Interviewer: The starting design is a 71-residue minibinder against a polyketide cyclase from Paenibacillus.

The target sequence is: MEIGVKMAVDAPKETIWEHYINQEKRVLWEEDLEELQFDGEVKNGTTGRMKLKDMPAMDFVLSKIVDNEIYHDKYSIPNVGTVYFCHDITEEDGQLYVRHSIRSDEDNEIVLNVLTQISSDFPKVLWKLKKVVEA

The starting binder is: GWKRFLTFQASNAVDKALKAGKLDEEKIVKEIVKKGKKYKRHRGQKVDEKEIEADVRNFLGDLLQLLAMNN

Modelled complex:
Amino acid sequence: MEIGVKMAVDAPKETIWEHYINQEKRVLWEEDLEELQFDGEVKNGTTGRMKLKDMPAMDFVLSKIVDNEIYHDKYSIPNVGTVYFCHDITEEDGQLYVRHSIRSDEDNEIVLNVLTQISSDFPKVLWKLKKVVEA
Amino acid sequence: GWKRFLTFQASNAVDKALKAGKLDEEKIVKEIVKKGKKYKRHRGQKVDEKEIEADVRNFLGDLLQLLAMNN
């Protein structure tokens, strides 16, 4: 299942992209980010670590990367399974859109509840990214 | 955010307890509530222990139900 939010964003796609892959830019919209480390080039299958304030470091795998378009990372959450955080930049009729979504390969009501809770702040976070890149 | 924090902390605590061979729900709740209070203090948010505990128990209940489904 996949749930998320999408907003129109009036900024160059390359500028938006830098706010996912560059820690100095990402901290402007991702609250609590302390460290973002890639264990290689930003491409499919690259592993990395994300450290948020008051949390242990979280290991991720870049599950799908298309430069300036698709940034998906996945986390193995004990007893929940694999969860994908999806960030997509698309264009329709000259208007860019950014979608933030959360995905699981499971399809049951309990997983729906878990994803709904994790993603509850996605509208605020995406709106903050929008304001930062449009400034 | 708060909900992502709870999910990861509860998942990690359950996993640690399973690896140690003993799942003590009340001990896990107390541990996560303590971390949740710290989370709220560090962000200047209201520290309401009863509300934090309710959120913790809700997430933990979901995780324990998922664990039972996978066994």

How does it sit on the target?

Designer: All structures and binding changes here come from computation, with nothing measured. On the binder's first helix, Arg4 and Thr7 touch target Ile118, Phe8 lies against target Met55, Met58 and Ile77, and Ser11 hydrogen-bonds to the backbone of target Pro78. On the second, His42 and Arg43 meet the target loop carrying Lys53 and Asp54. On the third, Phe59 rests on target Gln117, while Asp62, Gln65, Leu66 and Met69 gather around target Ile110.

Interviewer: Call the best design so far the template. Binder Lys38, on the second helix, only grazes target Asp54. Is binding preserved, improved, or reduced following p.Lys38Arg?

Designer: Preserved, in the prediction, so the template keeps lysine. Arginine retains the positive charge but finds no lasting partner on the target.

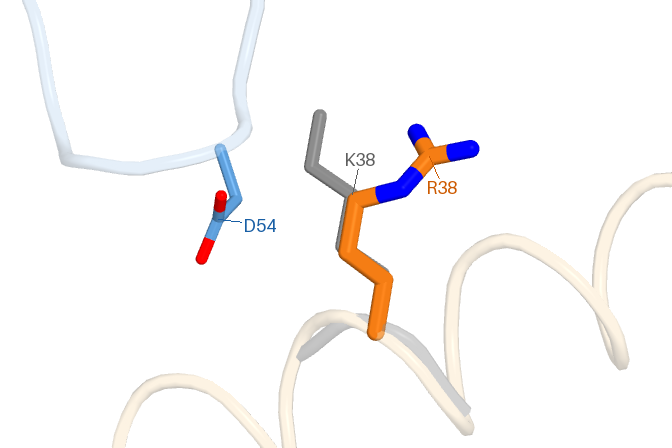
Binder mutation p.Lys38Arg near target Asp54, with the old side chain gray, the new one orange and the target residue blue. Here and below, any dashes link polar atoms that lie close in one sampled model; the discussion ignores those that don't recur across predictions.

Interviewer: Binder Arg4, on the first helix, forms a salt bridge with target Glu30 and touches target Ile118. Say whether p.Arg4Phe raises binding.

Designer: It does in the model, and this design becomes the template. The salt bridge goes, but the ring settles among target Leu52, Met55, Met58, Phe85 and Ile118. Binder Leu67 also picks up target Asn79. Covering that hydrophobic cluster is probably worth more than the charge pair.

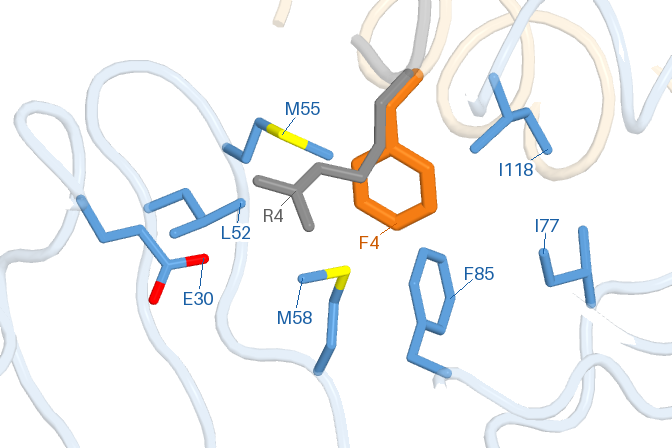
Binder mutation p.Arg4Phe with target Glu30, Leu52, Met55, Met58, Ile77, Phe85 and Ile118.

Interviewer: Binder Asp62, on the third helix, lies against target Ile110. Does p.Asp62Leu sacrifice binding strength?

Designer: No, predicted strength is preserved. Leucine touches target Asn113 instead of Ile110, apparently an even trade, and the template keeps aspartate.

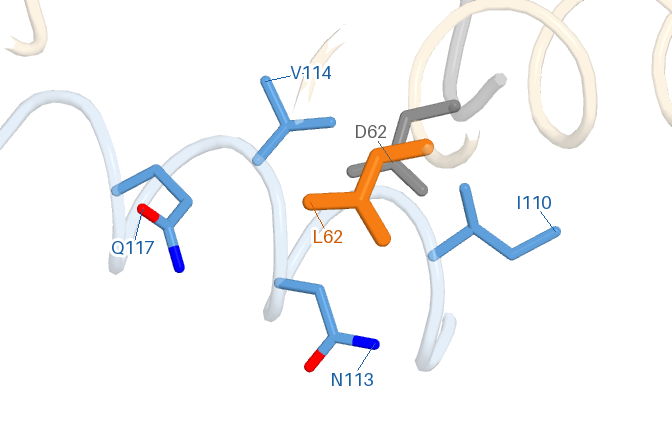
Binder mutation p.Asp62Leu with target Ile110, Asn113, Val114 and Gln117.

Interviewer: A turn further along, binder Gln65 also meets target Ile110. Does p.Gln65Leu leave binding intact?

Designer: Yes, computed binding is essentially untouched. Leucine rests on the same isoleucine and reaches nothing new, so its extra hydrophobicity seems to buy little. Glutamine stays.

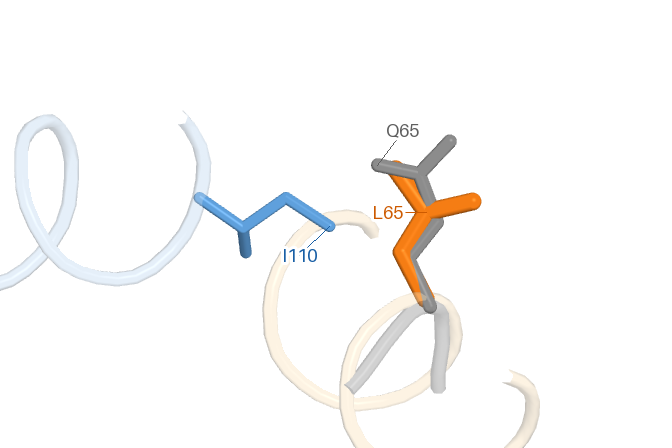
Binder mutation p.Gln65Leu beside target Ile110.

Interviewer: Binder Phe59, on the third helix, leans on target Gln117. Is binding preserved, improved, or reduced following p.Phe59Met?

Designer: Improved, by a large predicted margin, and Met59 joins the template. It still touches target Gln117, while binder Leu66 regains contacts with target Val80 and Val111 that it has in the starting design. A flexible chain in place of a rigid ring may let the helix seat better, though the contacts hardly explain so large a gain.

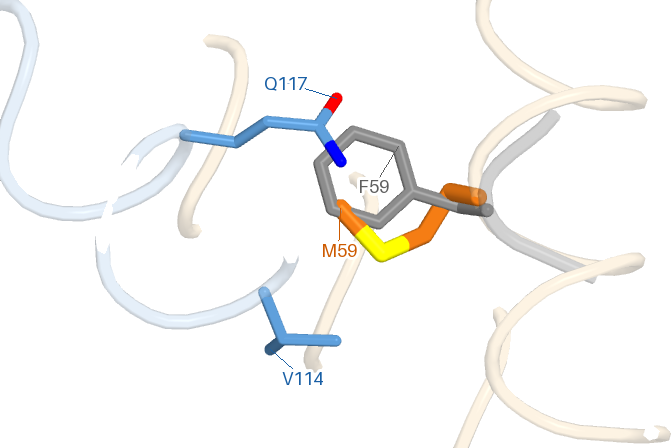
Binder mutation p.Phe59Met with target Val114 and Gln117.

Interviewer: Binder Thr7, on the first helix, contacts target Ile118. Say whether p.Thr7Leu raises binding.

Designer: It doesn't; modelled binding is flat, and threonine stays. Leucine adds target Ile77 and Val114, and binder Asp62 shifts from target Ile110 to Val114. However, binder Lys3 loses a hydrogen bond to target Gln117, and binder Phe5 leaves target Asp54. The gains and losses may cancel.

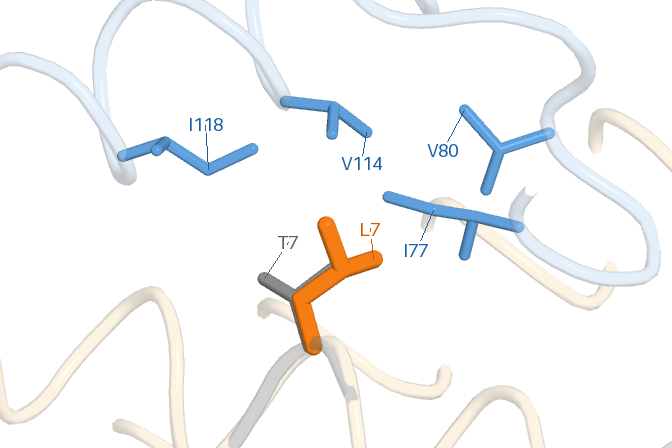
Binder mutation p.Thr7Leu with target Ile77, Val80, Val114 and Ile118.

Interviewer: Binder Leu67, late in the third helix, touches target Asn79. Does p.Leu67Phe sacrifice binding strength?

Designer: No, strength is expected to hold. The ring meets the same polar loop residue, which presumably offers little to a larger hydrophobic group. The template keeps leucine.

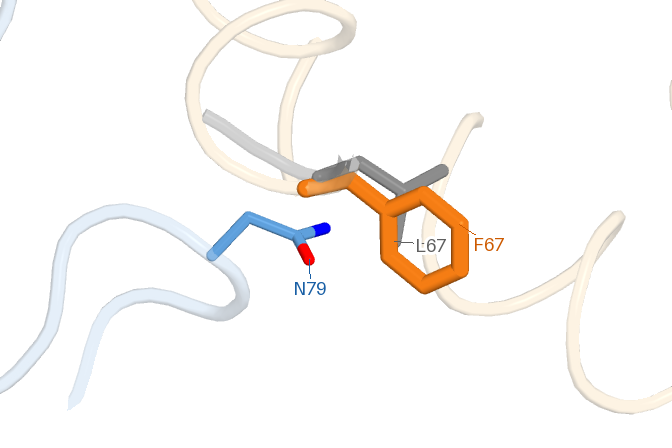
Binder mutation p.Leu67Phe beside target Asn79.

Interviewer: Binder His42, on the second helix, nestles against target Lys53 and Asp54, with a backbone hydrogen bond to the lysine and a hydrogen bond to the aspartate. Does p.His42Met leave binding intact?

Designer: No, it impairs predicted binding, so histidine stays. Methionine only brushes those residues, and the hydrogen bonds disappear. Binder Phe5 also loses target Asp54, although binder Met59 gains target Val114. The likely cost is a looser hold on this charged loop.

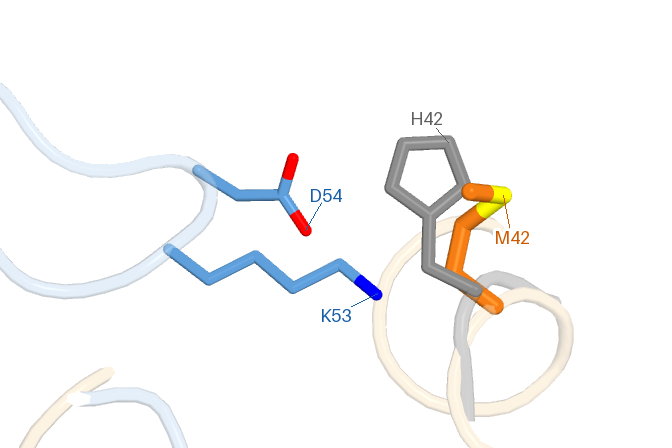
Binder mutation p.His42Met with target Lys53 and Asp54.

Interviewer: Binder Leu66, on the third helix, sits among target Val80, Ile110 and Val111. Is binding preserved, improved, or reduced following p.Leu66Tyr?

Designer: Sharply reduced, by the prediction, and leucine stays. Tyrosine keeps those neighbors, adds target Asn79 and hydrogen-bonds to the backbone of target Val80, while binder Lys3 loses its bond to target Gln117. The contacts alone don't account for the drop. Perhaps the long, polar-tipped ring fits poorly in a spot that suits a compact aliphatic chain.

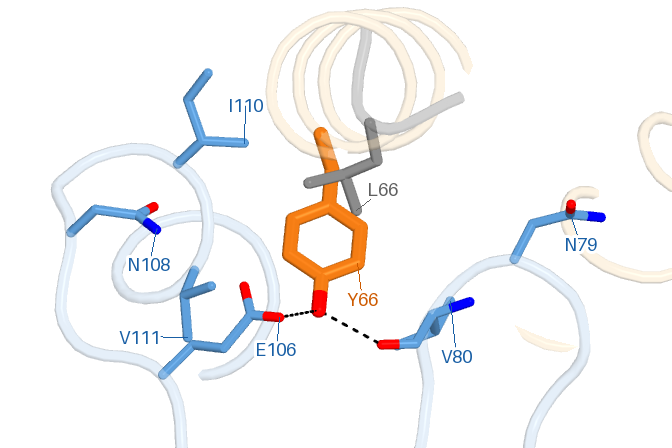
Binder mutation p.Leu66Tyr with target residues including Asn79, Val80, Ile110 and Val111.

Interviewer: Return to binder Gln65, against target Ile110. Say whether p.Gln65Ile raises binding.

Designer: It doesn't; computed binding is level, and the template is unchanged. Isoleucine makes the same contact as glutamine and leucine, suggesting a tolerant position.

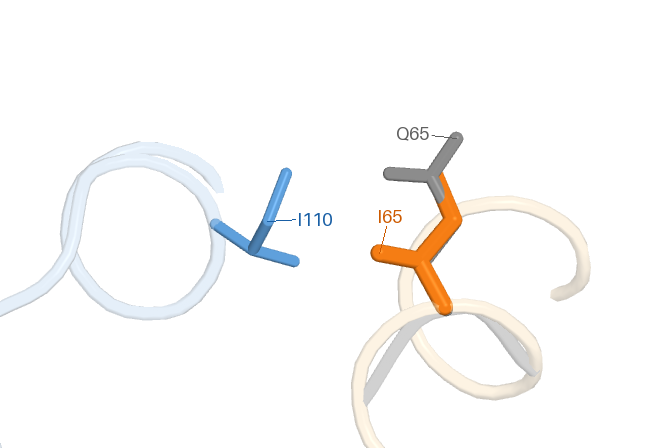
Binder mutation p.Gln65Ile beside target Ile110.

Interviewer: Binder Ser11, on the first helix, touches target Pro78 and hydrogen-bonds to its backbone. Does p.Ser11Val sacrifice binding strength?

Designer: Yes, predicted strength is sacrificed, so serine stays. Valine still touches the proline but has no hydroxyl to bond with. Binder Lys3 also loses target Gln117, and binder Phe4 loses target Phe85. New contacts from binder Thr7, Asp15 and Leu66 to target Val114, Asn79 and Glu109, respectively, don't compensate. The serine's bond probably helps position the whole helix.

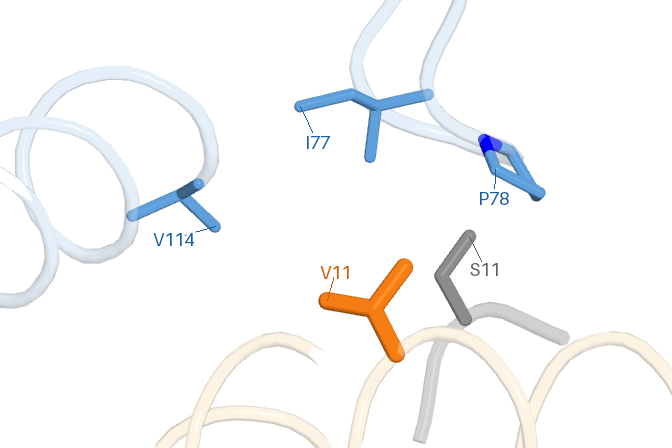
Binder mutation p.Ser11Val with target Ile77, Pro78 and Val114.

Interviewer: Binder Phe8, on the same helix, now lies across target Met55, Pro56 and Met58. Does p.Phe8Val leave binding intact?

Designer: Yes, and the model says it improves it, so Val8 enters the template. Valine keeps the methionines and gives up the proline, which doesn't itself explain a gain. With binder Phe4 already against those methionines, a smaller neighbor may relieve crowding.

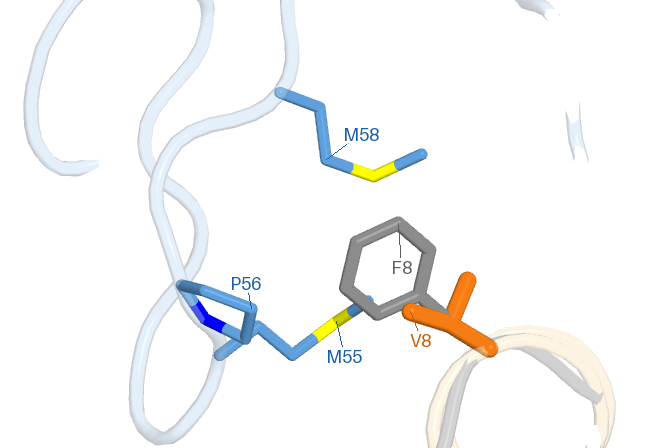
Binder mutation p.Phe8Val with target Met55, Pro56 and Met58.

Interviewer: Binder Lys3, early in the first helix, rests on target Gln117 and hydrogen-bonds to it. Is binding preserved, improved, or reduced following p.Lys3Gln?

Designer: Preserved, as modelled, and lysine stays. Glutamine still touches target Gln117, but the hydrogen bonds to it from binder positions 3, 58 and 62 vanish, while binder Val8 gains target Pro56. Those bonds may contribute little, perhaps because water can replace them.

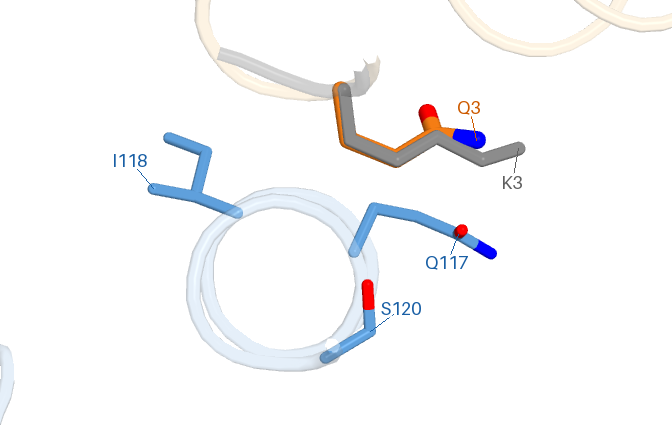
Binder mutation p.Lys3Gln with target Gln117, Ile118 and Ser120.

Interviewer: Take binder His42 again, bonded to target Lys53 and Asp54. Say whether p.His42Asp raises binding.

Designer: It doesn't; predicted binding is flat, and histidine stays. Unlike methionine, aspartate remains snug against both residues and keeps the backbone bond to target Lys53, which may be what matters. It puts a negative charge near target Asp54, but a new salt bridge from binder Lys38 to that residue may offset the repulsion.

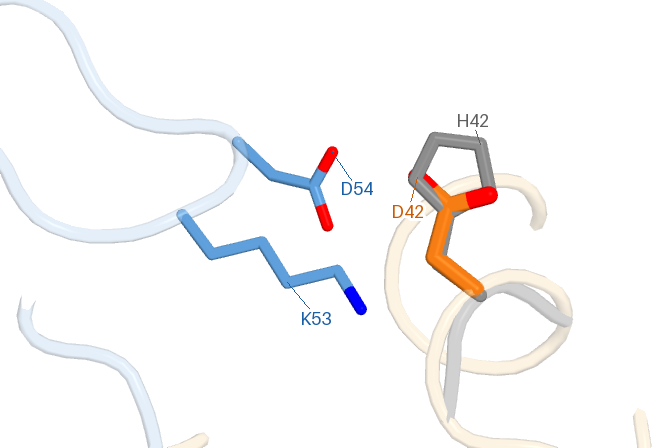
Binder mutation p.His42Asp with target Lys53 and Asp54.

Interviewer: Binder Val14, on the first helix, scarcely reaches target Asn79. Does p.Val14Ile sacrifice binding strength?

Designer: No, computed strength is preserved, and valine stays. Isoleucine also just skims the asparagine, so the position seems peripheral. Binder Leu63 gains a contact with target Val80, without evident benefit.

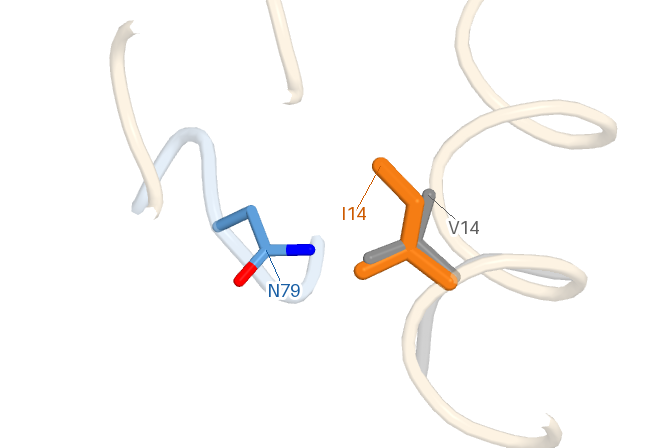
Binder mutation p.Val14Ile near target Asn79.

Interviewer: Binder Lys38 still makes only glancing contact with target Asp54. Does p.Lys38Gly leave binding intact?

Designer: Yes, essentially untouched in the prediction. Glycine makes no stable contact with the target. Together with the arginine result, that suggests this side chain adds little to the template's interface. Lysine stays.

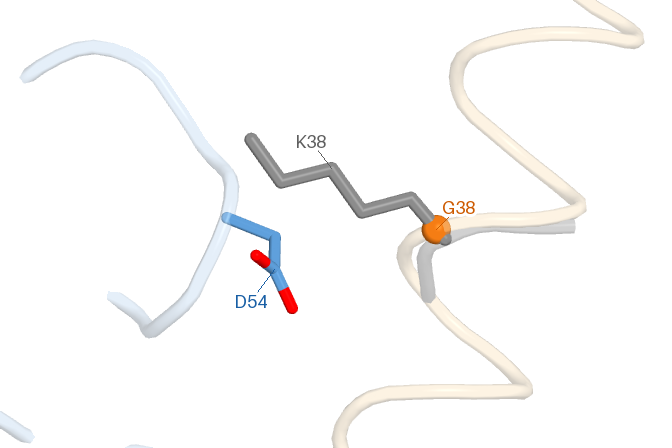
Binder mutation p.Lys38Gly near target Asp54.

Interviewer: Binder Asp62 now touches target Ile110 and hydrogen-bonds to target Gln117. On this template, is binding preserved, improved, or reduced following p.Asp62Leu?

Designer: Improved, the model says, and the mutation is carried forward. Leucine gives up the hydrogen bond but spans Ile110, Asn113 and Val114 on the target helix, and binder Leu63 gains a backbone hydrogen bond to target Asn79. On the earlier template, it reaches only target Asn113, so the hydrophobic contacts plausibly make the difference. Binder Met59 and Val8 have both arrived since, and neither can be singled out as the cause.

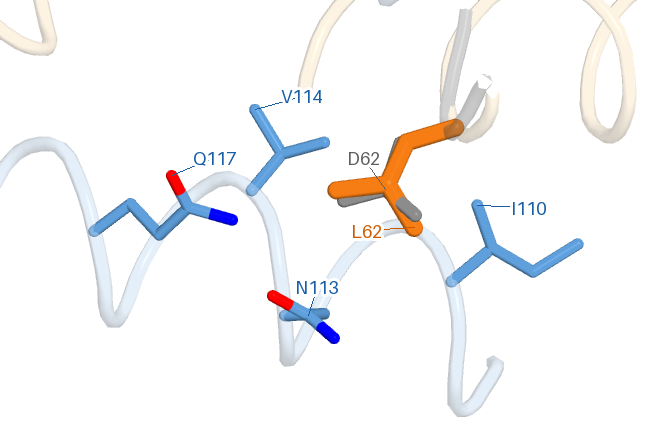
Binder mutation p.Asp62Leu with target Ile110, Asn113, Val114 and Gln117.

Interviewer: Which design comes out best overall?

Designer: The one carrying p.Arg4Phe + p.Phe8Val + p.Phe59Met + p.Asp62Leu. Its predicted binding is far better than the starting design's, and its interface is modelled with confidence.

Its sequence is: GWKFFLTVQASNAVDKALKAGKLDEEKIVKEIVKKGKKYKRHRGQKVDEKEIEADVRNMLGLLLQLLAMNN

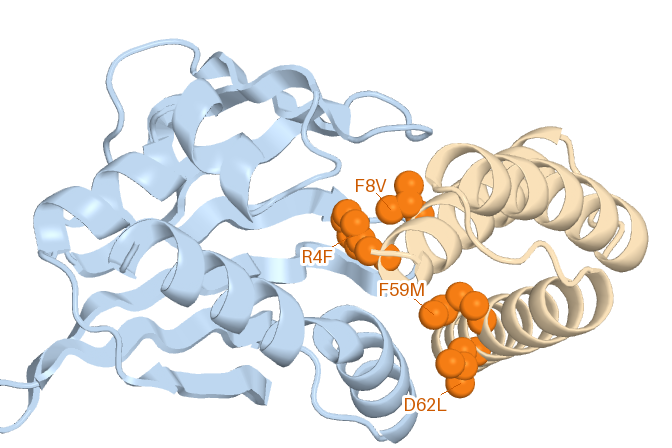
The final complex, with the target pale blue, the binder pale orange, and binder Phe4, Val8, Met59 and Leu62 as orange spheres.

Interviewer: What does this target want from a binder?

Designer: The predictions favor well-fitted hydrophobic side chains in two areas. On the binder's first helix, that means an aromatic ring at position 4 against target Leu52, Met55, Met58, Phe85 and Ile118, with a small valine beside it at 8. On the third helix, it means flexible methionine at 59 against target Gln117, leucine at 62 along target Ile110, Asn113 and Val114, and leucine at 66 among target Val80, Ile110 and Val111.

They also favor polar anchors on the target's loops: serine at binder position 11 for the backbone of target Pro78, and histidine or aspartate at 42 to stay close to target Lys53. Binder Arg43 forms salt bridges with target Asp32 and Asp54, though no design tests their worth.

The substitutions to avoid, on these predictions, are tyrosine at binder position 66 above all, then valine at 11 and methionine at 42. Those tried at 3, 7, 14, 38, 65 and 67 make little difference. Fit appears to matter more than added bulk or extra contacts, and a mutation that is neutral on one template can be favored on another.